Fitting a nanobody to a charged helical surface

How does a binder grip a surface where oily and charged side chains lie side by side? Leucines favor being covered, but covering a nearby carboxylate or lysine strips away its water, a cost that a polar partner must repay. This is the problem posed by a helical site on a pentatricopeptide repeat-containing protein from Acer.

Target sequence, possibly a single domain: MKARGLRPCLQIYNSIIHGYSRNGKFDEALLFLEEMKEINLARHTDTYGGLIQAYGKHKMYDEISTCLKNMKLGGCSPNYITYNLLIREFARGGLLERMERLQKSMLLKRMHLQSSTTCLPCSRFT

Starting nanobody: QVQLVESGGGLVQAEGSLRLSCLVSGDVDNIDVAGWYRQAPGKQREFVARIFSSGRIDYADSVRGRFTISKDNSKKTLYLQMGSLQPEDTAVYYCRLAGFGLYWGQGTQVTVSS

Modelled complex:
């Protein structure tokens, strides 16, 4: 079914990145993520959330931590959904110390979901 | 601050070889992809070769089999070994690192005479 004209470049990039990631093709997914940076296309928290979930499914837990670091450094604040995904994937992987650290971090920070839905710079798609 | 400095360019006869080096200085975090691009006079910059953090290597079709990309993490250096050079390979060659940020070198000229 064709999408309406409300399908901006962000949705296309997210679909490609998540499709590659689900299939374990993370090198390809990273190339598209970098293309988004080069054209200043905003990354959404969903962009990183899909990567985190895919890394967890492939038991790539160090990559989850790197993804979270890059998300924060790129100006995209993790939201409540992001932290719940992290906790779930670390728990599934038996990484209890990392999981507990995240749970403590959530309690101290109070999550602000609306303020972390897009990364800076976010110009032409929202 | 991260700086990339290319070296090893110059003038070489057709069928010759050159090795380009890209020295990385400064604190470089979480590099996902490192690679080489080139720009011939009057043309757009084009991809040449890249190494992913996974160890996978990609080459442009025009250089596959003739060029070899490599890196030495202890020396913080990215290399491009160029063999069987042709006049069409004449360009300014740039190294590029991509991760949290995007970093480009200033470029080094490679000129291949016929």
């Amino acid at each position: 079914m064709k999408a309406r004209g409300l399908r901006p470049c962000l949705q296309i990039y997210n679909s490609i990145i998540h499709g590659y990631s689900r299939n374990g093709k993370f090198d390809e997914a990273l190339l598209f993520l970098e293309e988004m940076k080069e054209i200043n296309l905003a990354r959404h928290t969903d962009t990183y959330g899909g990567l985190i979930q895919a890394y967890g499914k492939h038991k790539m837990y160090d990559e989850i931590s790197t993804c979270l670091k890059n998300m924060k450094l790129g100006g995209c604040s993790p939201n409540y959904i992001t932290y719940n995904l992290l906790i779930r994937e670390f728990a599934r992987g038996g990484l209890l110390e990392r999981m507990e650290r995240l749970q403590k971090s959530m309690l101290l920070k109070r999550m602000h979901l609306q303020s972390s839905t897009t990364c800076l710079p976010c110009s032409r798609f929202t | 601050q991260v700086q990339l400095v290319e070296s090893g360019g110059g003038l070489v006869q057709a069928e010759g070889s050159l090795r380009l080096s890209c020295l990385v200085s400064g604190d470089v975090d979480n590099i996902d992809v490192a690679g080489w691009y080139r720009q011939a006079p009057g043309k757009q910059r084009e991809f040449v070769a890249r190494i992913f953090s996974s160890g996978r290597i990609d080459y442009a079709d025009s250089v596959r089999g003739r060029f070899t990309i490599s890196k030495d993490n202890s020396k913080k250096t990215l290399y491009l070994q160029m063999g069987s050079l042709q006049p069409e390979d004449t360009a300014v060659y740039y190294c590029r690192l991509a991760g949290f940020g995007l970093y480009w070198g200033q470029g080094t000229q490679v000129t291949v005479s016929s």

All structures and effects here come from computation, and none from experiment. Numbering runs sequentially along each chain, without an antibody scheme. Each trial mutates one nanobody residue in the working design, the best so far, and is compared with that design.

Trial 1. What happens when Val33 in CDR1 is changed to Ile?

Prediction: Affinity increases. The starting nanobody has no reliable modelled placement on the target, whereas the variant docks with Ile33 against the target's Leu30 and Leu31. Isoleucine is one carbon larger than valine, and the extra reach plausibly lets it cover this hydrophobic pair. The mutation enters the working design.

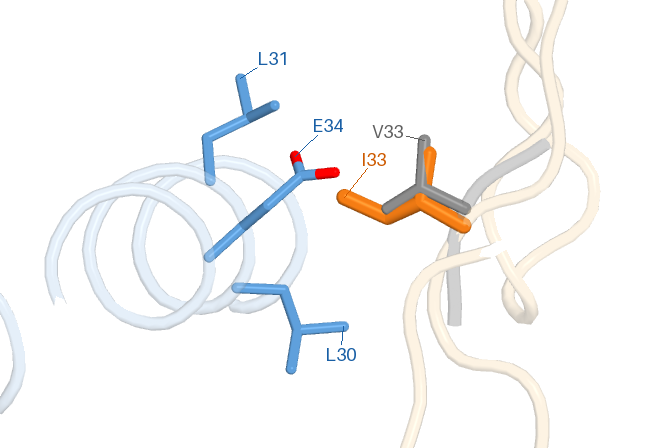
Val33 to Ile, with the old side chain in gray, the new one in orange, and target Leu30, Leu31 and Glu34 in blue. Here and below, any dashes link polar atoms that lie close in one sampled model; the description keeps to bonds found in a majority of the models.

Trial 2. What does Leu102 to Gly do in CDR3?

Prediction: The variant is expected to be a weaker binder. Leucine rests against target Glu34, Lys37 and Glu38, while glycine only grazes Lys37. The nanobody's Gly99 also loses its backbone hydrogen bond to target Lys37, and its Phe100 leaves target Gly74. A new hydrogen bond from nanobody Asp32 to target Asn70 apparently cannot compensate. Charged side chains have hydrocarbon stems, which leucine probably uses for packing, so Leu102 stays.

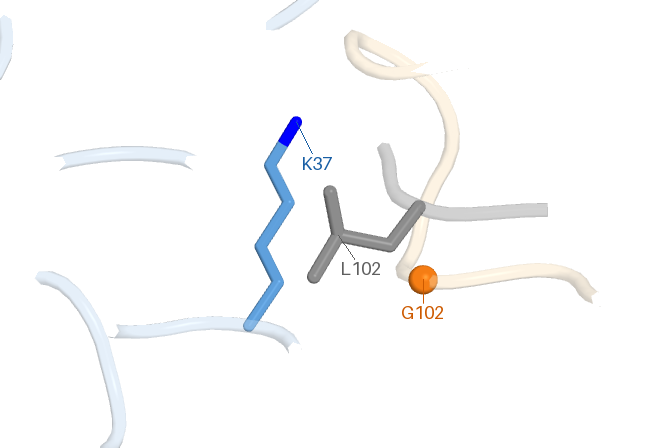
Leu102 to Gly near target Lys37, with the old binder laid onto the new pose.

Trial 3. How does Phe52 to Pro, in CDR2, affect binding?

Prediction: The mutation is predicted to diminish binding sharply. The phenyl ring lies against target Asp27 and Leu31, and with proline no dependable complex emerges. Proline offers much less surface and constrains the backbone, and either could be responsible.

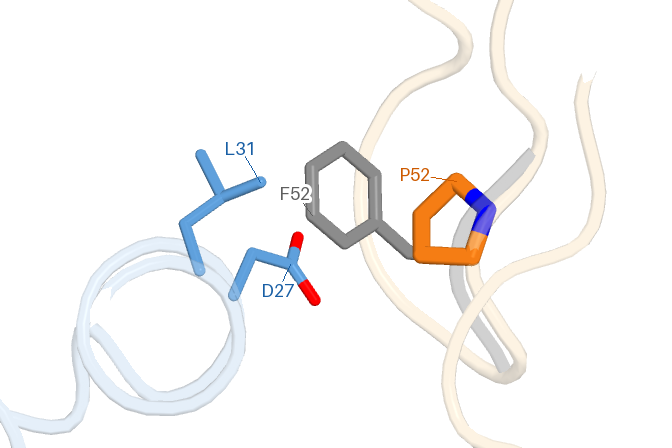
Ser-flanked CDR2 position Phe52 changed to Pro, overlaid on the earlier pose beside target Asp27 and Leu31.

Trial 4. What follows from Ser54 to Glu in the same loop?

Prediction: A large predicted loss results. Serine hydrogen bonds to target Asp27, while the glutamate variant cannot be placed with confidence. Exchanging a small hydrogen bond donor for a longer, negative side chain likely turns attraction into repulsion.

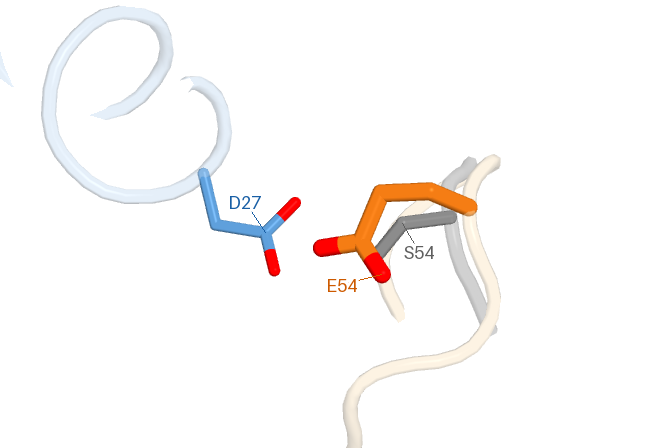
Ser54 to Glu, overlaid on the earlier pose beside target Asp27.

Trial 5. Back in CDR1, what is the effect of Asp32 to Glu?

Prediction: This is a predicted gain. Aspartate simply touches target Leu30. Glutamate keeps that contact and adds a salt bridge to target Lys37 and a hydrogen bond to target Asn70, presumably because its extra methylene carries the same charge farther. The nanobody's Asn30 now meets target Asn70 and forms a backbone hydrogen bond with it, and its Ile33 reaches target Glu34, although its Leu102 slips off that residue. Glu32 is carried forward.

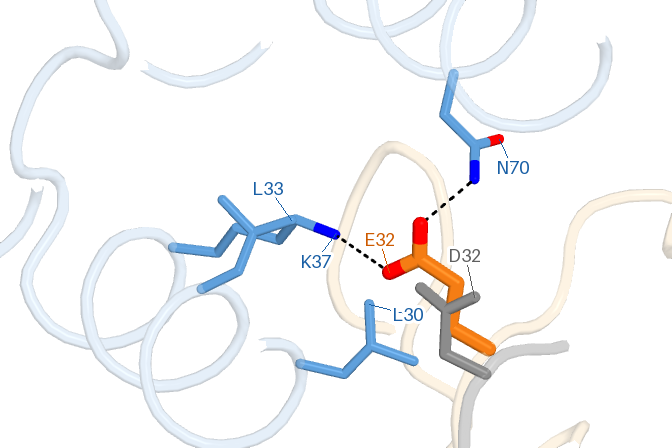
Asp32 to Glu among target Leu30, Leu33, Lys37 and Asn70.

Trial 6. How does the design respond to Asn30 to Asp, also in CDR1?

Prediction: Affinity decreases greatly. Asparagine sits against target Lys69 and Asn70, with a backbone hydrogen bond to the latter. Aspartate touches target Thr66 and Lys69 and forms a salt bridge with the lysine, but gives up Asn70 entirely. The new ion pair seems to be worth less than the arrangement it replaces.

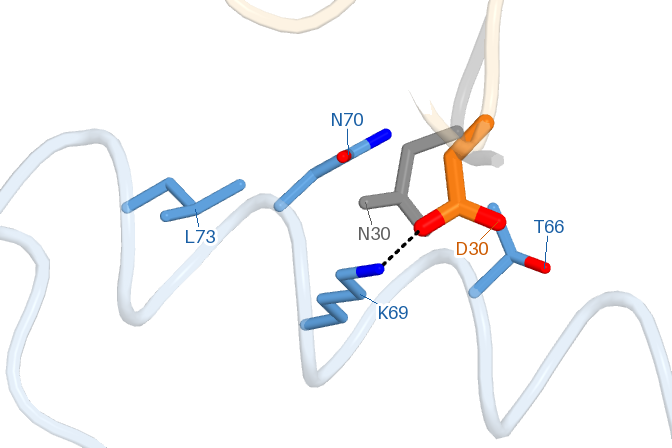
Asn30 to Asp with target Thr66, Lys69, Asn70 and Leu73.

Trial 7. And what of the opposite charge, Asn30 to Arg?

Prediction: This variant, too, is expected to be a much weaker binder. The contacts of asparagine with target Lys69 and Asn70 give way to an uncertain docking. Arginine may be too long, or be repelled by the lysine. Since both charges fare poorly, the position appears to suit a compact, neutral amide.

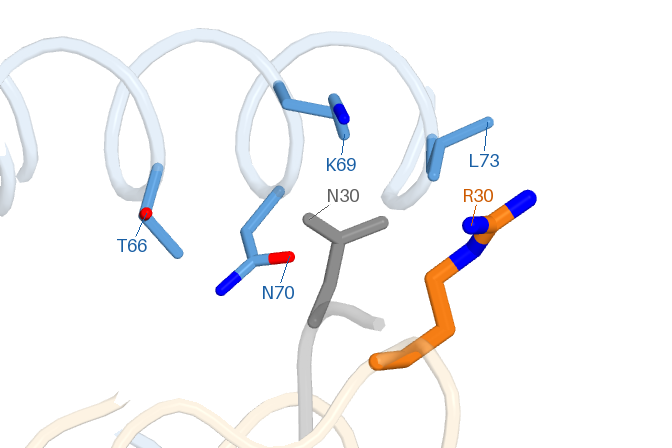
Asn30 to Arg with target Thr66, Lys69, Asn70 and Leu73.

Trial 8. What comes of Phe52 to Leu in CDR2?

Prediction: Affinity decreases steeply. With leucine in place of the ring that covers target Asp27 and Leu31, the model finds no convincing binding mode. Leucine is hydrophobic and lacks proline's backbone restriction, so the two substitutions together suggest that the broad, flat ring itself matters.

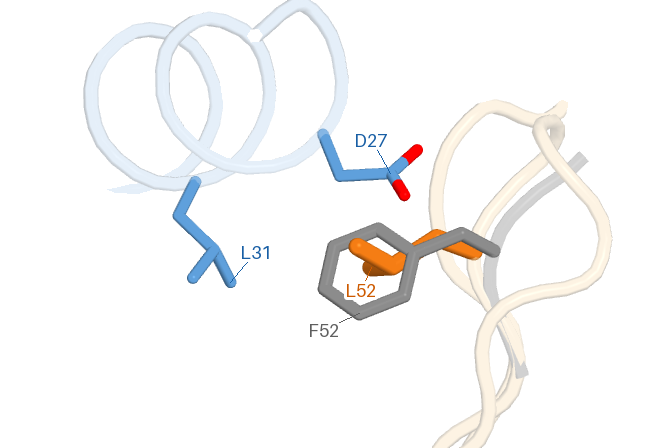
Phe52 to Leu, overlaid on the earlier pose beside target Asp27 and Leu31.

Trial 9. What does Arg96 to Gln do at the base of CDR3?

Prediction: The predicted loss is large. Arginine lies along target Glu34 and forms salt bridges with both Glu34 and Glu38, whereas the glutamine variant has no well-defined placement. A shorter, neutral amide can donate hydrogen bonds but probably cannot satisfy two carboxylates as arginine does.

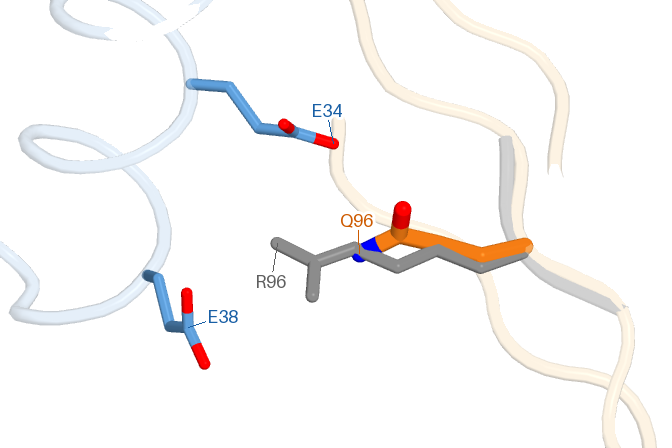
Arg96 to Gln, overlaid on the earlier pose beside target Glu34 and Glu38.

Trial 10. How does Arg56 to Ala, in CDR2, fare?

Prediction: The mutation is predicted to diminish binding severely. Arg56 leans on target Asp27 and forms a salt bridge with target Glu28. Alanine has neither the reach nor the charge for this, and the docking becomes unreliable, which suggests that this acidic pair also needs a positive partner.

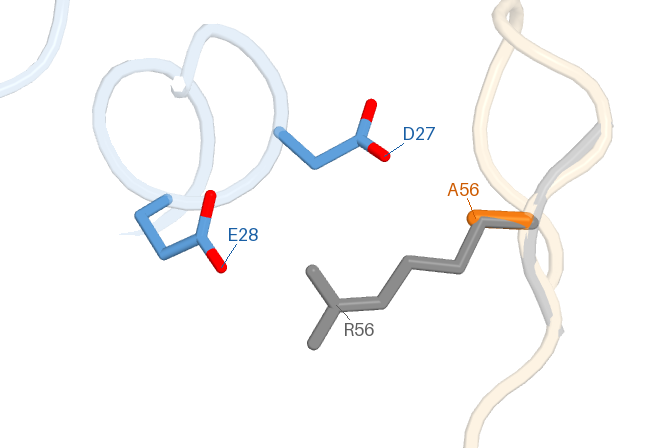
Arg56 to Ala, overlaid on the earlier pose beside target Asp27 and Glu28.

Trial 11. What is the result of Arg96 to Pro in CDR3?

Prediction: A far weaker binder is expected. Proline cannot reproduce the salt bridges to target Glu34 and Glu38, and no credible complex is modelled. It may also distort the backbone, but the glutamine result suggests that losing arginine is explanation enough.

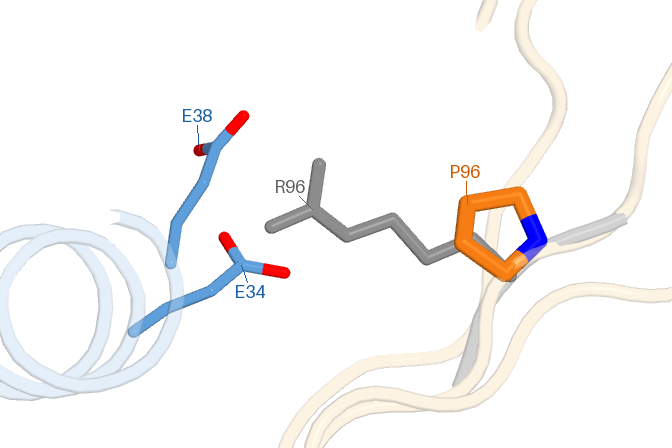
Arg96 to Pro, overlaid on the earlier pose beside target Glu34 and Glu38.

Trial 12. Farther along CDR3, what happens with Phe100 to Asp?

Prediction: The mutation is predicted to boost binding. Phenylalanine touches target Asn70, Leu73 and Gly74. Aspartate keeps Leu73, lets go of Gly74 and makes a backbone hydrogen bond to Asn70, while the nanobody's Leu102 regains target Glu34. Because the new bond uses the backbone, the benefit may come from a smaller residue letting the loop settle. Asp100 joins the working design.

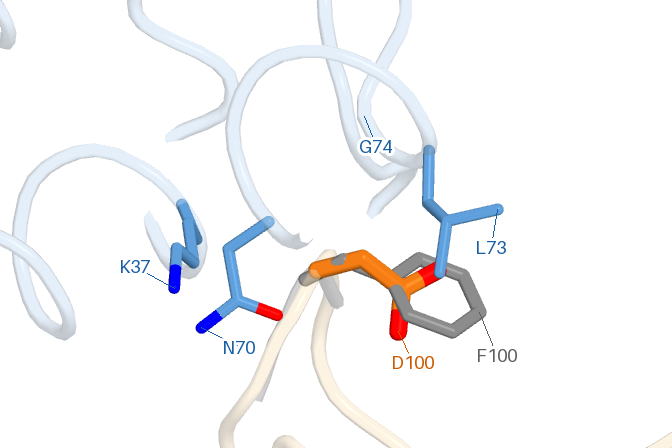
Phe100 to Asp among target Lys37, Asn70, Leu73 and Gly74.

Trial 13. What does Leu102 to Glu do in the same loop?

Prediction: Affinity decreases drastically. Leucine's packing against target Glu34, Lys37 and Glu38 is replaced by a complex too uncertain to interpret. Glutamate could in principle pair with the lysine, but it would also face two like charges. Taken with the glycine result, this points to a need for uncharged bulk.

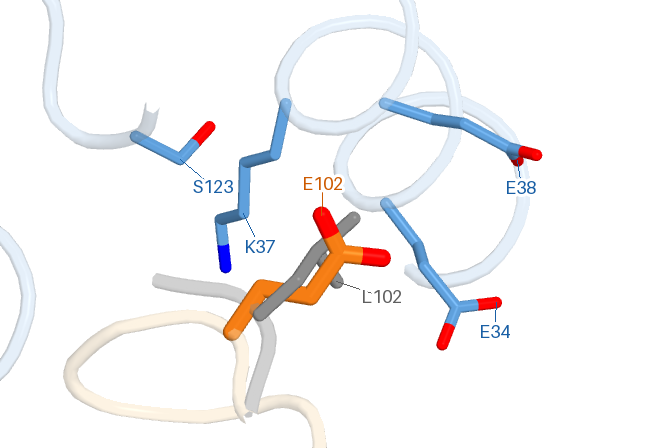
Leu102 to Glu, overlaid on the earlier pose beside target Glu34, Lys37, Glu38 and Ser123.

Trial 14. How does Ser53 to Arg, in CDR2, compare?

Prediction: Affinity is essentially unchanged. Serine has no persistent contact with the target, and arginine merely brushes target Thr66, while the nanobody's Leu102 loses touch with target Glu34. This position probably lies at the rim, where a long side chain can stay in water. The working design keeps serine.

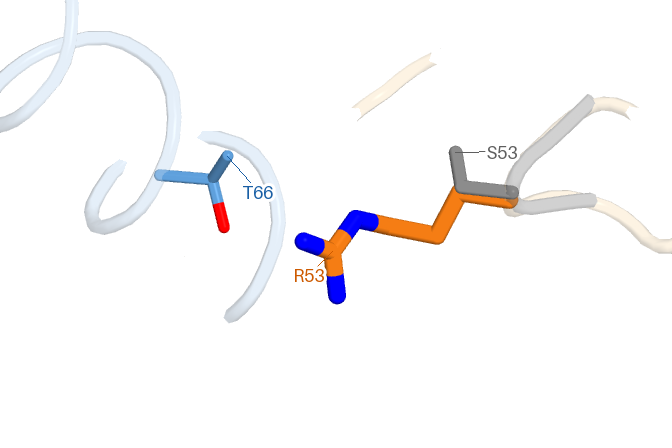
Ser53 to Arg near target Thr66.

Trial 15. What is the effect of Glu32 to Lys in CDR1?

Prediction: There is a large predicted loss. In the working design, glutamate now touches target Leu30 and Thr66 and hydrogen bonds to Asn70, though its earlier salt bridge is no longer seen. With lysine the nanobody shifts, and position 32 meets target Ile39 instead. The nanobody's Asn30 loses its contact with target Lys69 and both of its hydrogen bonds to target Asn70. A positive charge plausibly suits this lysine-flanked region poorly, and lysine cannot accept a hydrogen bond as glutamate can.

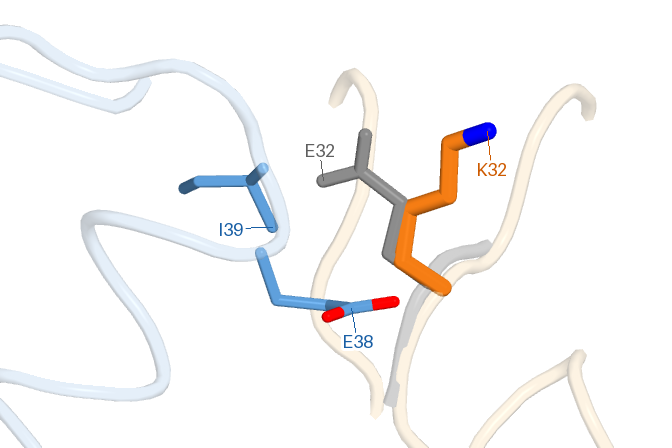
Glu32 to Lys near target Glu38 and Ile39, with the old binder laid onto the new pose.

Trial 16. What follows from Asp100 to Ala in CDR3?

Prediction: The variant is expected to bind about equally well. Alanine preserves both the backbone hydrogen bond to target Asn70 and the contact with target Leu73. The carboxylate thus seems dispensable, supporting the idea that the earlier gain came from removing the bulky ring. Asp100 is retained.

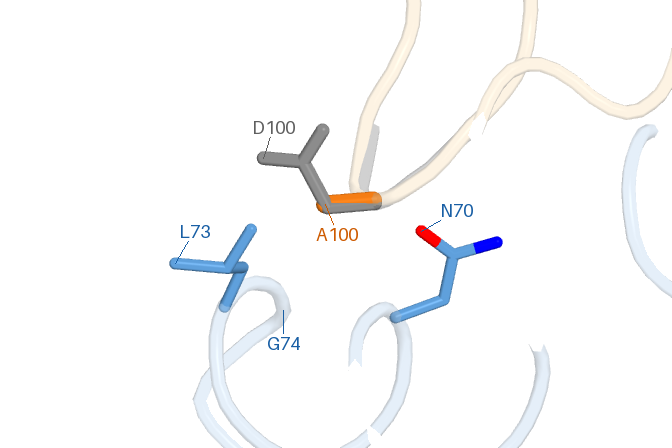
Asp100 to Ala with target Asn70, Leu73 and Gly74.

Trial 17. How does Arg96 to Trp, in CDR3, affect binding?

Prediction: It is predicted to diminish binding greatly. Tryptophan is large but has no charge to offer target Glu34 and Glu38, and the model again cannot settle on a placement. Glutamine, proline and tryptophan differ widely in shape, so the missing salt bridges are the simplest shared explanation.

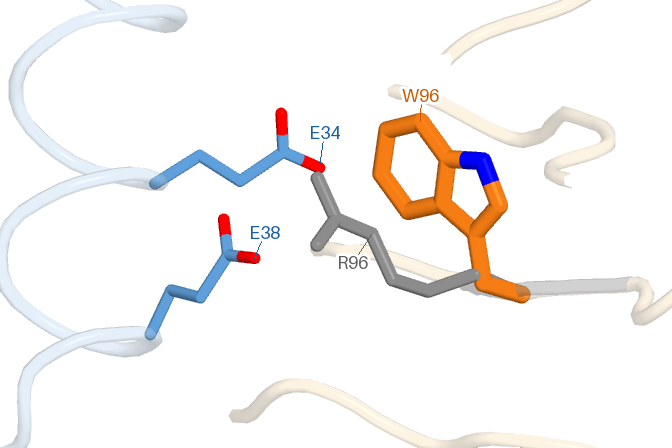
Arg96 to Trp, overlaid on the earlier pose beside target Glu34 and Glu38.

Trial 18. What does Arg50 to Phe do in CDR2?

Prediction: A much weaker binder is expected. Arginine rests against target Leu31, and the phenylalanine variant yields no trustworthy complex. That contact does not explain the result, since phenylalanine should suit a leucine. Arginine's flexibility, or its charge near an acidic surface, may matter.

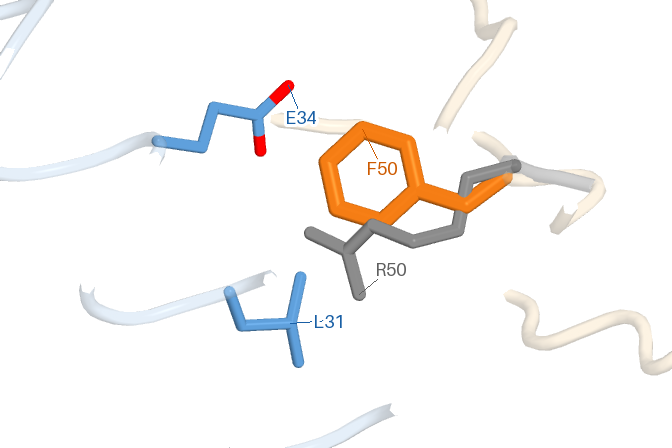
Arg50 to Phe, overlaid on the earlier pose beside target Leu31 and Glu34.

The best design overall combines Val33 to Ile, Asp32 to Glu and Phe100 to Asp. It has a confidently modelled interface and is predicted to bind far better than the starting nanobody.

Final sequence: QVQLVESGGGLVQAEGSLRLSCLVSGDVDNIEIAGWYRQAPGKQREFVARIFSSGRIDYADSVRGRFTISKDNSKKTLYLQMGSLQPEDTAVYYCRLAGDGLYWGQGTQVTVSS

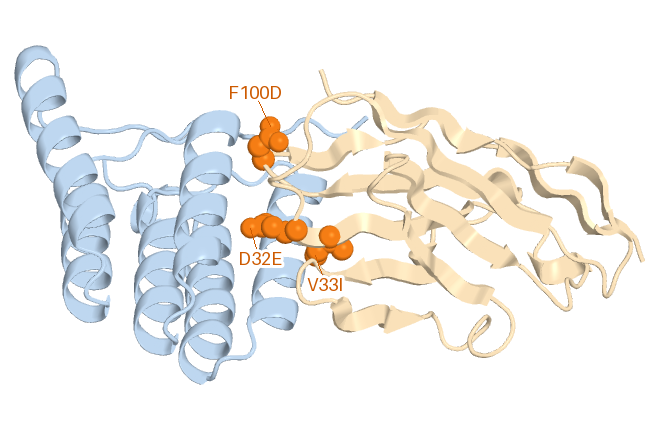
The final complex, with the target in pale blue, the nanobody in pale orange and the side chains that differ from the start as orange spheres.

What, then, does this target want? Over its Leu30 and Leu31, the predictions favor isoleucine at nanobody position 33 and the aromatic ring of Phe52, with Arg50 kept alongside. For the target's acidic residues they favor positive charges and a small donor: nanobody Arg96 for Glu34 and Glu38, and nanobody Arg56 and Ser54 for the Asp27 and Glu28 patch. The nanobody's Leu102 supplies uncharged bulk across target Glu34, Lys37 and Glu38.

Target Asn70 gathers hydrogen bonds from the nanobody's neutral Asn30, its long, acidic Glu32 and its backbone at position 100, where small aspartate and alanine serve about equally. Nanobody Asp29 pairs with target Lys69, and nanobody Ala98 and Gly99 meet target Glu34 and Lys37 respectively, but these positions are untested.

The predictions argue against acids at nanobody positions 54 and 102, either charge at 30, lysine at 32, a bulky ring at 100, shrinking Phe52 or Leu102, and giving up the arginines at 50, 56 and 96.